# Mutating a nanobody against a Cytophagales DUF1330 protein

The target is a DUF1330 domain-containing protein from Cytophagales.

Target sequence: MPPTQVYYTLLVYIREGQESIYQDYENKVLPLLPKYKGKLELRLKNSITSPNHPDEIHVVSFPTIADFEAYRNDPKRLSLARLFEASVAKAVLIQGIKVDSESSG

Starting nanobody (both chains are numbered sequentially, without an antibody scheme): QVQLQESGGGLVQAGGSLRLSCAASGSGFRILYSGWYRQAPGKEREFVATINLFGDTRYADSVKGRFTISRDNAKNTVYLQMNSLKPEDTAVYYCAVFVERNGGTIEWEWYWGQGTQVTVSS

Folding the sequences together gives this model.
């Protein structure tokens, strides 16, 4: 039985005027994902600005929770934390598993 | 929830020292980034000092060499040691923390204290 991958959905509320700093952060940390067997499954930007909705949503996956924790603790990623803190008003990370909607065929 | 309690402000003569404390209470959180900011009457709030989870510090030019930010992770407390105080340092001092909460989901958010008055007489 194959192992079940874990999925992480990040909801990001970007501080007013700080979009470019947030994008700089993401462009530097997302390329680190493959080092830890992580994959960027989806990256969405809200096309309509609203204070009640996240500005950006990512979904990333890892084979295990341990792989995700290794990514979180990557020294390069940690050295960039200032960019996250400067650009983010609030963020929420949700751990889940993928639910297939397909019927057997 | 994270609640911040600032203390250590007061009246001091020029050349004196004060130590501000900012204690964070609650459960299920850790502080990733801490800072002190100040606001003098009729002026905008300005940056004073920050410290990250690695111990790296940054200071405003106006306080370099006189103020030291530090933290005690066991007590979830951030300190600002203020030496060689000048009348220009008179302000309400606010602590701010960037907090990670892990209660099944991981959340990050800035929290601010209510402020503590520092008054430096000439």
């Amino acid at each position: 039985m194959p192992p079940t991958q874990v999925y992480y959905t990040l909801l990001v509320y970007i501080r007013e005027g700080q979009e470019s700093i947030y994008q700089d952060y993401e462009n530097k940390v997302l390329p680190l994902l493959p080092k830890y067997k992580g994959k960027l499954e989806l990256r969405l930007k809200n096309s309509i600005t609203s204070p009640n909705h996240p500005d950006e949503i990512h979904v990333v996956s890892f084979p295990t929770i341990a792989d995700f924790e290794a990514y979180r603790n990557d020294p390069k990623r940690l050295s960039l934390a200032r960019l996250f803190e400067a650009s983010v008003a609030k963020a929420v990370l949700i751990q889940g598993i993928k639910v297939d909607s397909e019927s057997s065929g | 929830q994270v609640q911040l309690q600032e203390s250590g402000g007061g009246l001091v003569q020029a050349g004196g020292s004060l130590r501000l404390s900012c204690a964070a209470s609650g459960s299920g959180f850790r502080i990733l980034y801490s800072g002190w900011y100040r606001q003098a009457p009729g002026k905008e709030r300005e940056f004073v000092a920050t410290i990250n989870l690695f111990g790296d510090t940054r200071y405003a030019d106006s306080v370099k060499g006189r103020f030291t930010i530090s933290r005690d992770n066991a007590k979830n407390t951030v300190y600002l040691q203020m030496n060689s105080l000048k009348p220009e340092d008179t302000a309400v001092y606010y602590c701010a923390v960037f907090v990670e909460r892990n209660g099944g989901t991981i959340e990050w958010e800035w929290y601010w204290g209510q402020g503590t008055q520092v008054t430096v007489s000439s």

Every structure and binding effect here is a computational prediction, with no experimental measurement behind it.

## E109I

The first candidate swaps the binder's E109, a CDR3 glutamate that only grazes target A89, for isoleucine. The mutation is predicted to be harmful, so the starting design remains the current lead. The model cannot place this variant reliably, and so faint an original contact does little to explain why.

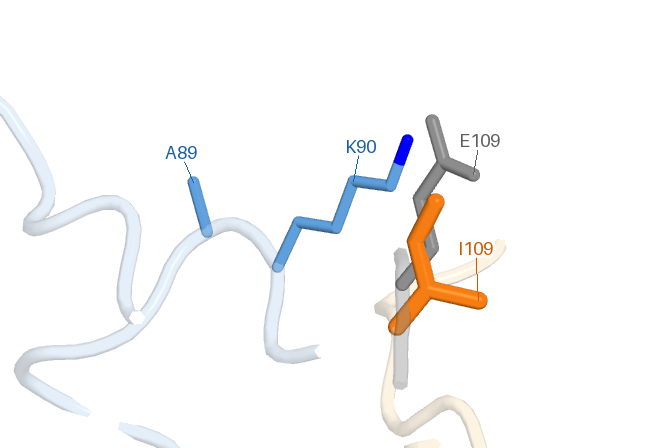
E109I near target A89 and K90, with the old side chain in gray, the new one in orange and target residues in blue, as in all the close-ups. The close-ups each come from a single predicted structure, whose polar contacts are dashed; the discussion ignores those that don't recur across predictions.

## Y33I/R58W/T105R

In the binder, Y33 (CDR1) rests against target E85, R58 (CDR2) brushes target R82, and T105 (CDR3) lies against target I94. Changing them together makes a candidate that is less likely to bind, by the model. No dependable binding mode emerges, and the blame cannot be assigned to any one mutation.

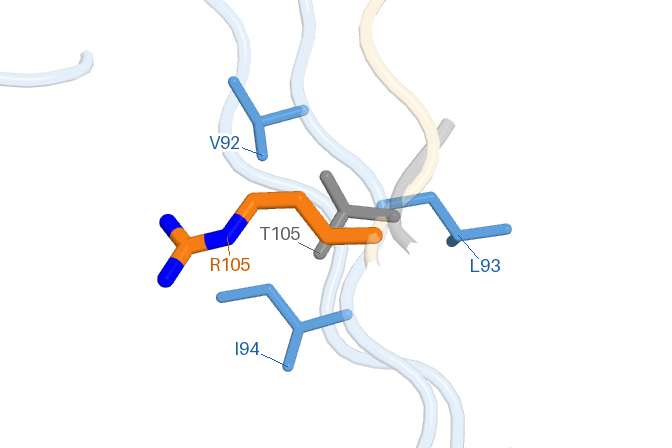
T105R beside target V92, L93 and I94.

## E107I

The binder's E107, in CDR3, lies against V92 on a target strand. Isoleucine here is predicted to be helpful, and this candidate becomes the current lead.

I107 keeps the V92 contact and also reaches target K90, although binder T105 loosens from target I94. A hydrophobic side chain probably suits valine and the aliphatic stem of lysine better than glutamate does, and β-branched residues favor an extended backbone.

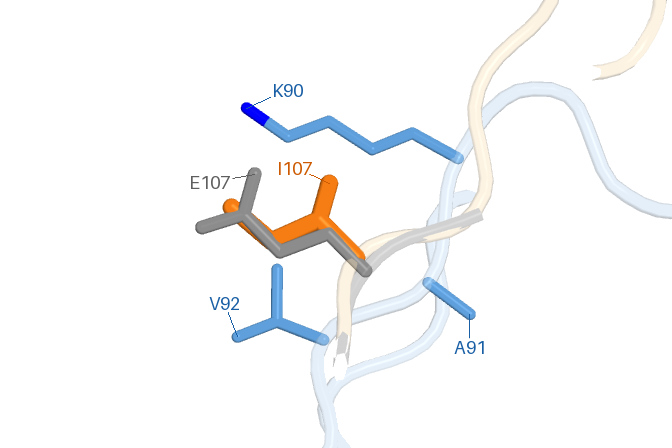
E107I alongside target K90, A91 and V92.

## E109Y

In the current lead, binder E109 sits against target K90. Tyrosine in its place is predicted to be very harmful and is not kept. The model finds no trustworthy pose. Both tyrosine and isoleucine remove a negative charge near that lysine, which may matter, though E109 shows no salt bridge to it.

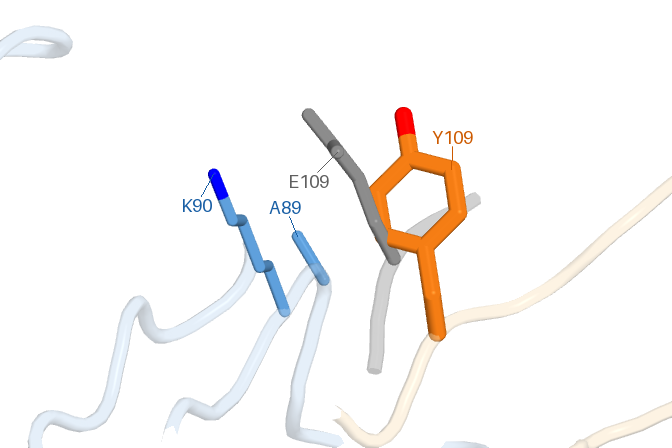
E109Y near target A89 and K90.

## F98L

The binder's F98, in CDR3, nestles against F84 and E85 on a target helix. With leucine there, the candidate is far less likely to bind, by the model, and its placement becomes uncertain. Leucine is still hydrophobic, so the inference is that this spot needs the size or flat face of an aromatic ring.

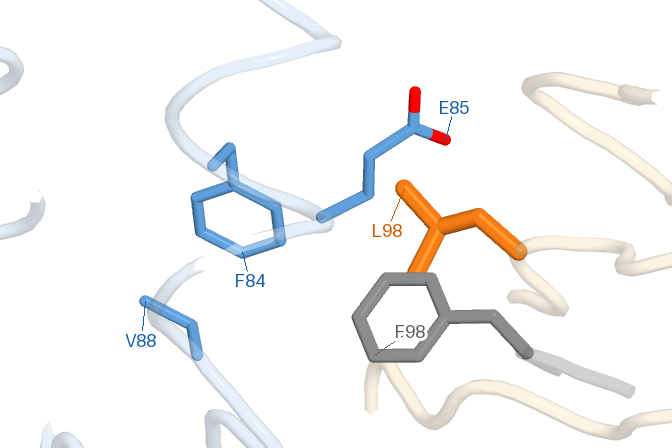
F98L facing target F84, E85 and V88.

## I107L

This candidate replaces binder I107, which touches target K90 and V92, with its isomer leucine. The swap is predicted to be harmful, and isoleucine stays. L107 holds on to K90 but loses V92, while binder E109 also slips off K90. Shape seems to count here, since moving the branch one carbon outward leaves size and hydrophobicity nearly unchanged.

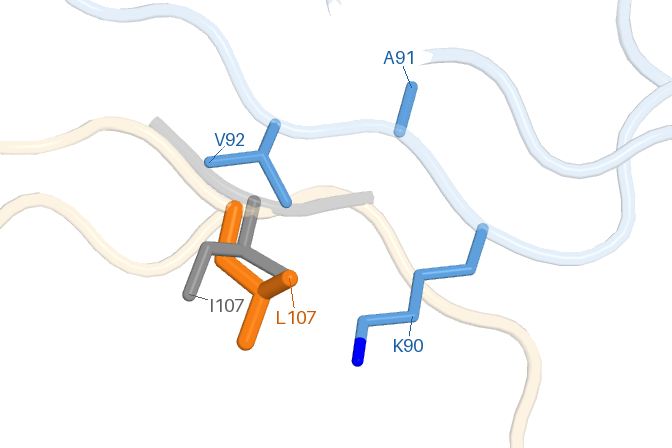
I107L alongside target K90, A91 and V92.

## Y33Q/R58E/F98P

Binder Y33 touches target E85, binder R58 sits near the like-charged target R82, and binder F98 contacts target F84 and E85. Mutating all three is predicted to be very harmful, and no reliable complex results. Losing the F98 ring could be enough, given F98L, and proline also constrains the backbone, but the individual effects cannot be separated.

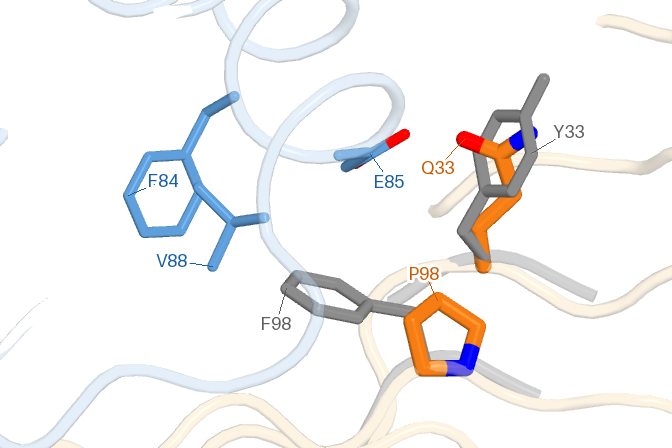
Y33Q and F98P laid onto the earlier design's pose, with target F84, E85 and V88.

## I107Y/W108D/W110I

These mutations all fall in CDR3, where I107 touches target K90 and V92. Binder W108 lies against target F84, A91 and L93 and forms a main-chain hydrogen bond with A91. Binder W110 leans on target E85, hydrogen-bonds to the backbone of target E85 and V88, and pairs main chain to main chain with target A89.

By the model, this candidate is much less likely to bind. Its pose is unresolved. Removing both tryptophans and putting a charge into a hydrophobic patch are plausible causes, though neither is isolated.

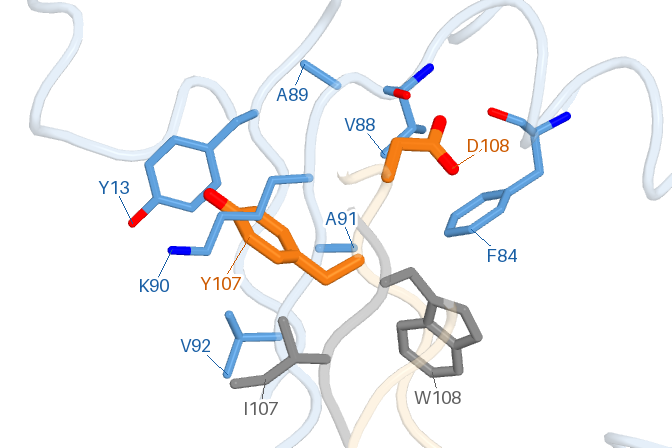
I107Y and W108D laid onto the earlier design's pose, among target Y13, F84 and V88 through V92.

## E100L

The binder's E100, in CDR3, forms a salt bridge with R72 on a target helix. Leucine is predicted to be harmless but no improvement, so the current lead keeps glutamate.

L100 makes no lasting contact with the target, and binder R30 no longer sits near R72. The salt bridge may be worth little, or its loss may be offset by separating the two arginines.

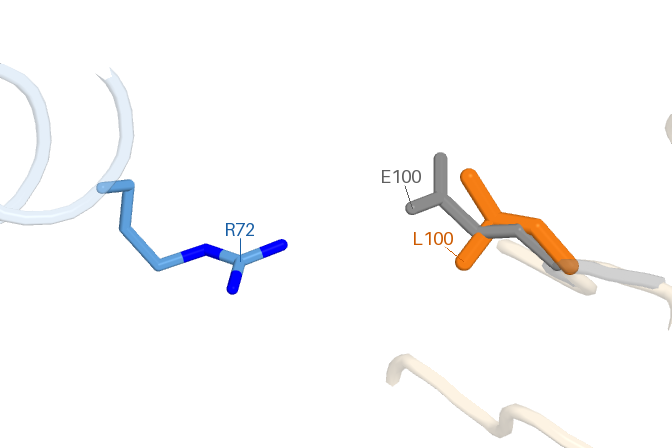
E100L with target R72.

## I107A

Here binder I107, against target K90 and V92, is trimmed to alanine. The model rates this candidate less likely to bind than the current lead. A107 merely skims target A91 and V92, suggesting that removing the original glutamate is only part of isoleucine's benefit and that filling the space matters too.

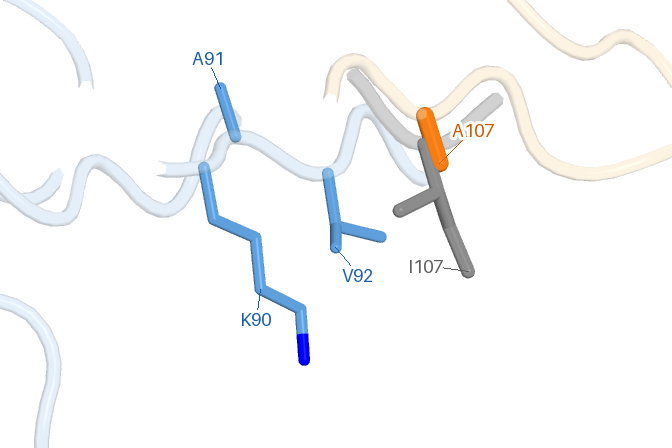
I107A alongside target K90, A91 and V92.

## L32I/T105N/I106L

Binder L32 (CDR1) grazes target E85, and binder T105 lightly touches target V92, L93 and I94. Binder I106 (CDR3) rests on L93 and shares a main-chain hydrogen bond with it. The combination is predicted to be harmful and is dropped.

I32 has no persistent contact, N105 settles against I94, and L106 keeps the interactions that isoleucine had. With so little lost, the contacts do not explain the result.

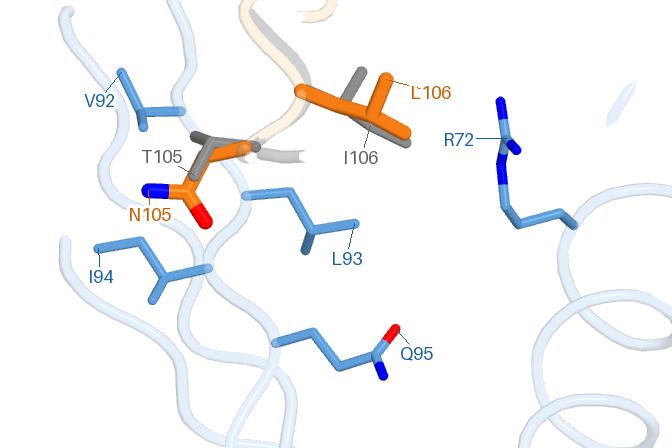
I106L and T105N with target R72 and V92 through Q95.

## R58E

This mutation reverses the charge of binder R58, which sits close to target R82. It is predicted to be harmless, with no gain, and the current lead stands. The like-charge pairing disappears, but E58 finds no stable partner, and binder I107 loses touch with target K90. Relieving that repulsion apparently achieves little by itself.

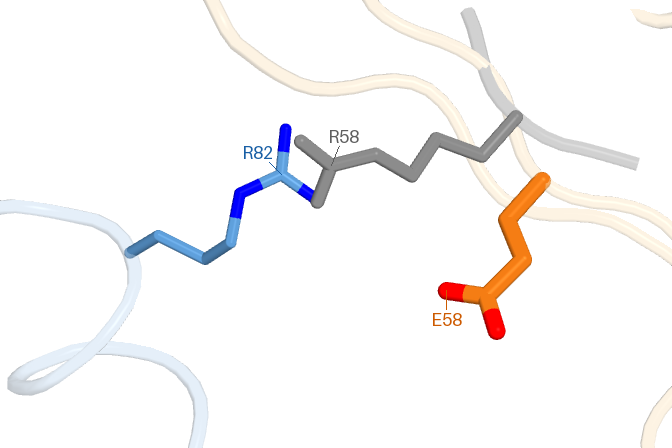
R58E with target R82.

## F54G/R58E/T105A

Binder F54 (CDR2) touches target L78 in the starting design but has no consistent contact in the current lead. Binder R58 is near target R82, and binder T105 skims target V92, L93 and I94. This candidate is more likely to bind, by the model, and all three mutations carry forward into the current lead.

G54 makes no regular contact, E58 just brushes R82, and A105 skims the same residues as threonine. Binder I107 again loses target K90. These contacts do not account for the gain. Since R58E alone is neutral, the other mutations probably contribute, separately or in combination with it.

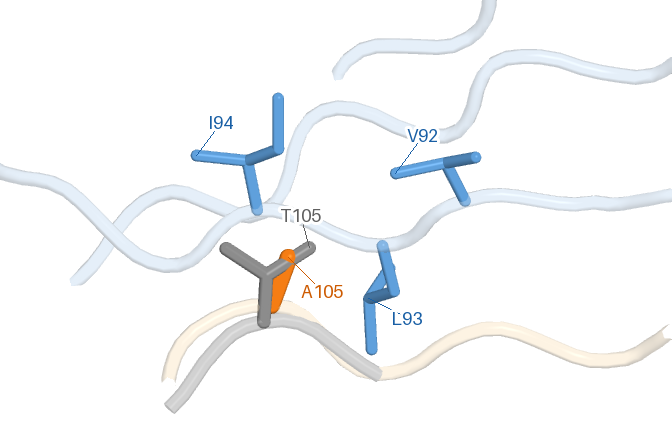
T105A beside target V92, L93 and I94.

## E58D/I106F/I107M

Binder E58 now grazes target R82, binder I106 has side-chain and main-chain contact with target L93, and binder I107 touches target V92. Replacing all three is predicted to be very harmful, leaving the model without a credible pose. Losing two adjacent β-branched residues might disturb the pairing with the target strand, but E58D cannot be ruled out.

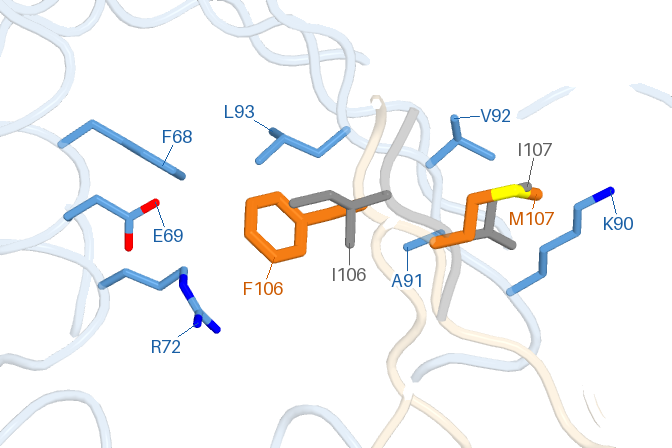
I106F and I107M with target F68, E69, R72 and K90 through L93.

## W110V

Binder W110 lies against target E85 and A89, hydrogen-bonds to the backbone of target E85 and V88, and pairs its main chain with A89. Valine makes the candidate far less likely to bind, by the model, so tryptophan stays.

V110 retains only the A89 interactions, and the nanobody shifts. Binder Y37 gains a hydrogen bond to target E85, and binder F47 and E58 meet target R82. Meanwhile, binder F98 leaves target F84 and binder I106 loses its hold on target L93. The indole, with its bulk and hydrogen-bond donor, appears to anchor the whole arrangement.

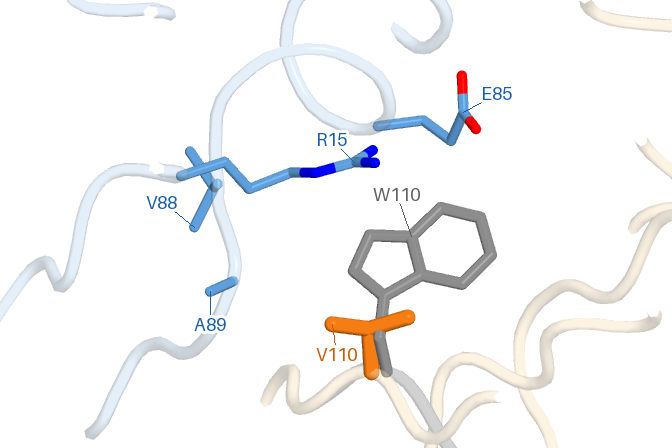
W110V with target R15, E85, V88 and A89.

## I107L in the G54/E58/A105 background

In the current lead, binder I107 rests on target V92. Leucine is predicted to be harmful here, as it was before, and is not adopted. L107 touches target K90 in place of V92. Seeing this in two backgrounds supports the idea that isoleucine's shape suits V92 better.

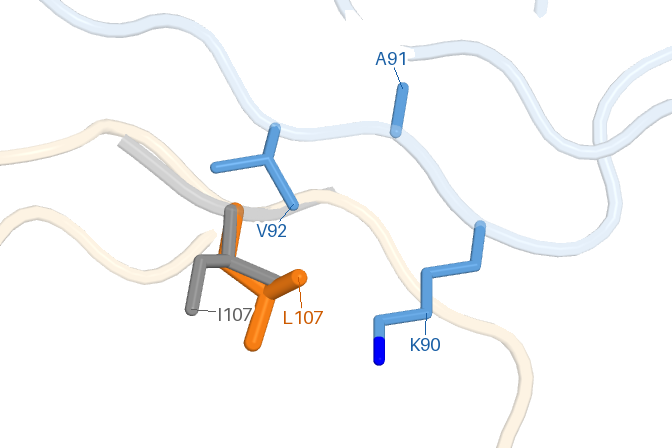
I107L next to target K90, A91 and V92.

## Y33R

The binder's Y33 lies against E85 on the target helix. Arginine is predicted to be very helpful, and this candidate takes over as the current lead.

R33 preserves the close contact with E85 and adds a salt bridge to it, while binder I107 regains target K90. Arginine's long side chain probably stands in for the tyrosine ring while supplying a complementary charge, which the isoleucine and glutamine tried earlier lack. R33 also comes near target R82, but that repulsion seems to be outweighed, perhaps softened by binder E58.

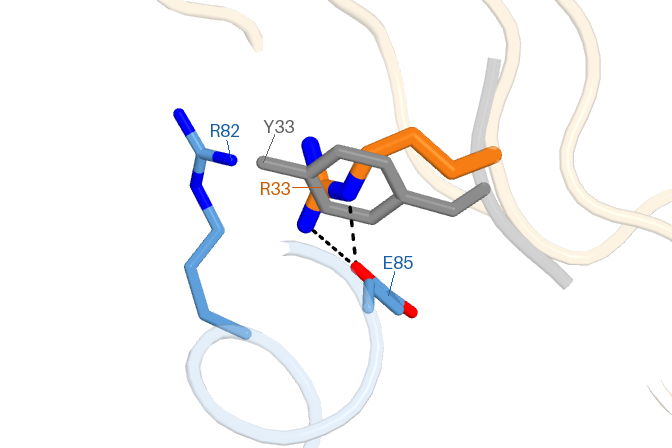
Y33R with target R82 and E85.

## D56S

Binder D56, in CDR2, has no sustained contact with the target. Serine is predicted to be harmless, without any advantage, and the current lead is unchanged. S56 also stays clear of the target, which probably explains why losing the charge matters so little.

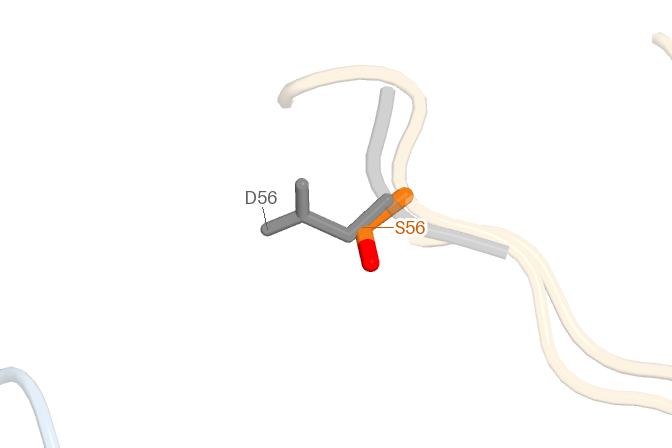
D56S, with no target residue close enough to be drawn.

## A105S

Binder A105 lightly touches target V92, L93 and I94. By the model, the serine candidate is about as likely to bind, so alanine remains. S105 sits more closely against I94, but that contact seems to add little.

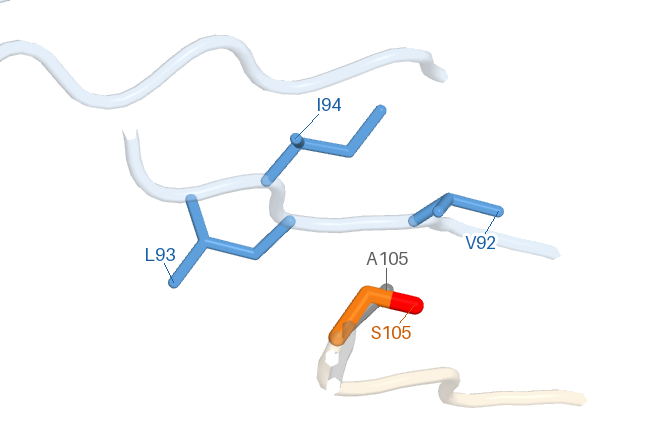
A105S beside target V92, L93 and I94.

## The final design and what the target favors

The best design overall is the Y33R candidate, which carries Y33R/F54G/R58E/T105A/E107I. By the model, it is far more likely to bind than the starting nanobody, and its interface is predicted with confidence.

Final sequence: QVQLQESGGGLVQAGGSLRLSCAASGSGFRILRSGWYRQAPGKEREFVATINLGGDTEYADSVKGRFTISRDNAKNTVYLQMNSLKPEDTAVYYCAVFVERNGGAIIWEWYWGQGTQVTVSS

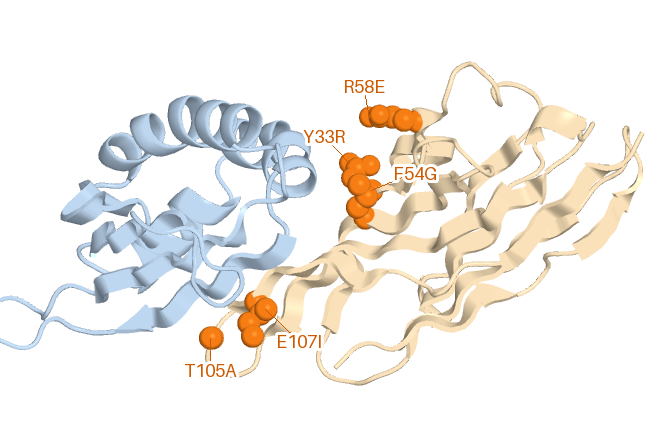
The whole final complex, with the target in pale blue, the binder in pale orange and side chains that differ from the start as orange spheres.

The predictions favor a CDR3 that runs along the target's A89–I94 strand, with binder I106, W108 and W110 making main-chain hydrogen bonds to target L93, A91 and A89. Between them, binder position 107 does best as isoleucine against target K90 and V92, and 109 as glutamate beside K90.

Against the target helix, the model favors large aromatics: binder F98 at target F84 and E85, and binder W110 at E85. Binder W108 bridges target F84 and the strand, though it is never mutated alone. The clearest predicted gain is arginine at binder position 33, pairing with target E85. The final design also has salt bridges from binder E58 to target R82 and from binder E100 to target R72, but changing either position alone made little difference when tested. Binder positions 56 and 105 tolerate serine.

The predictions argue against shrinking F98 or W110, putting leucine or alanine at 107, or trading E109 for isoleucine or tyrosine.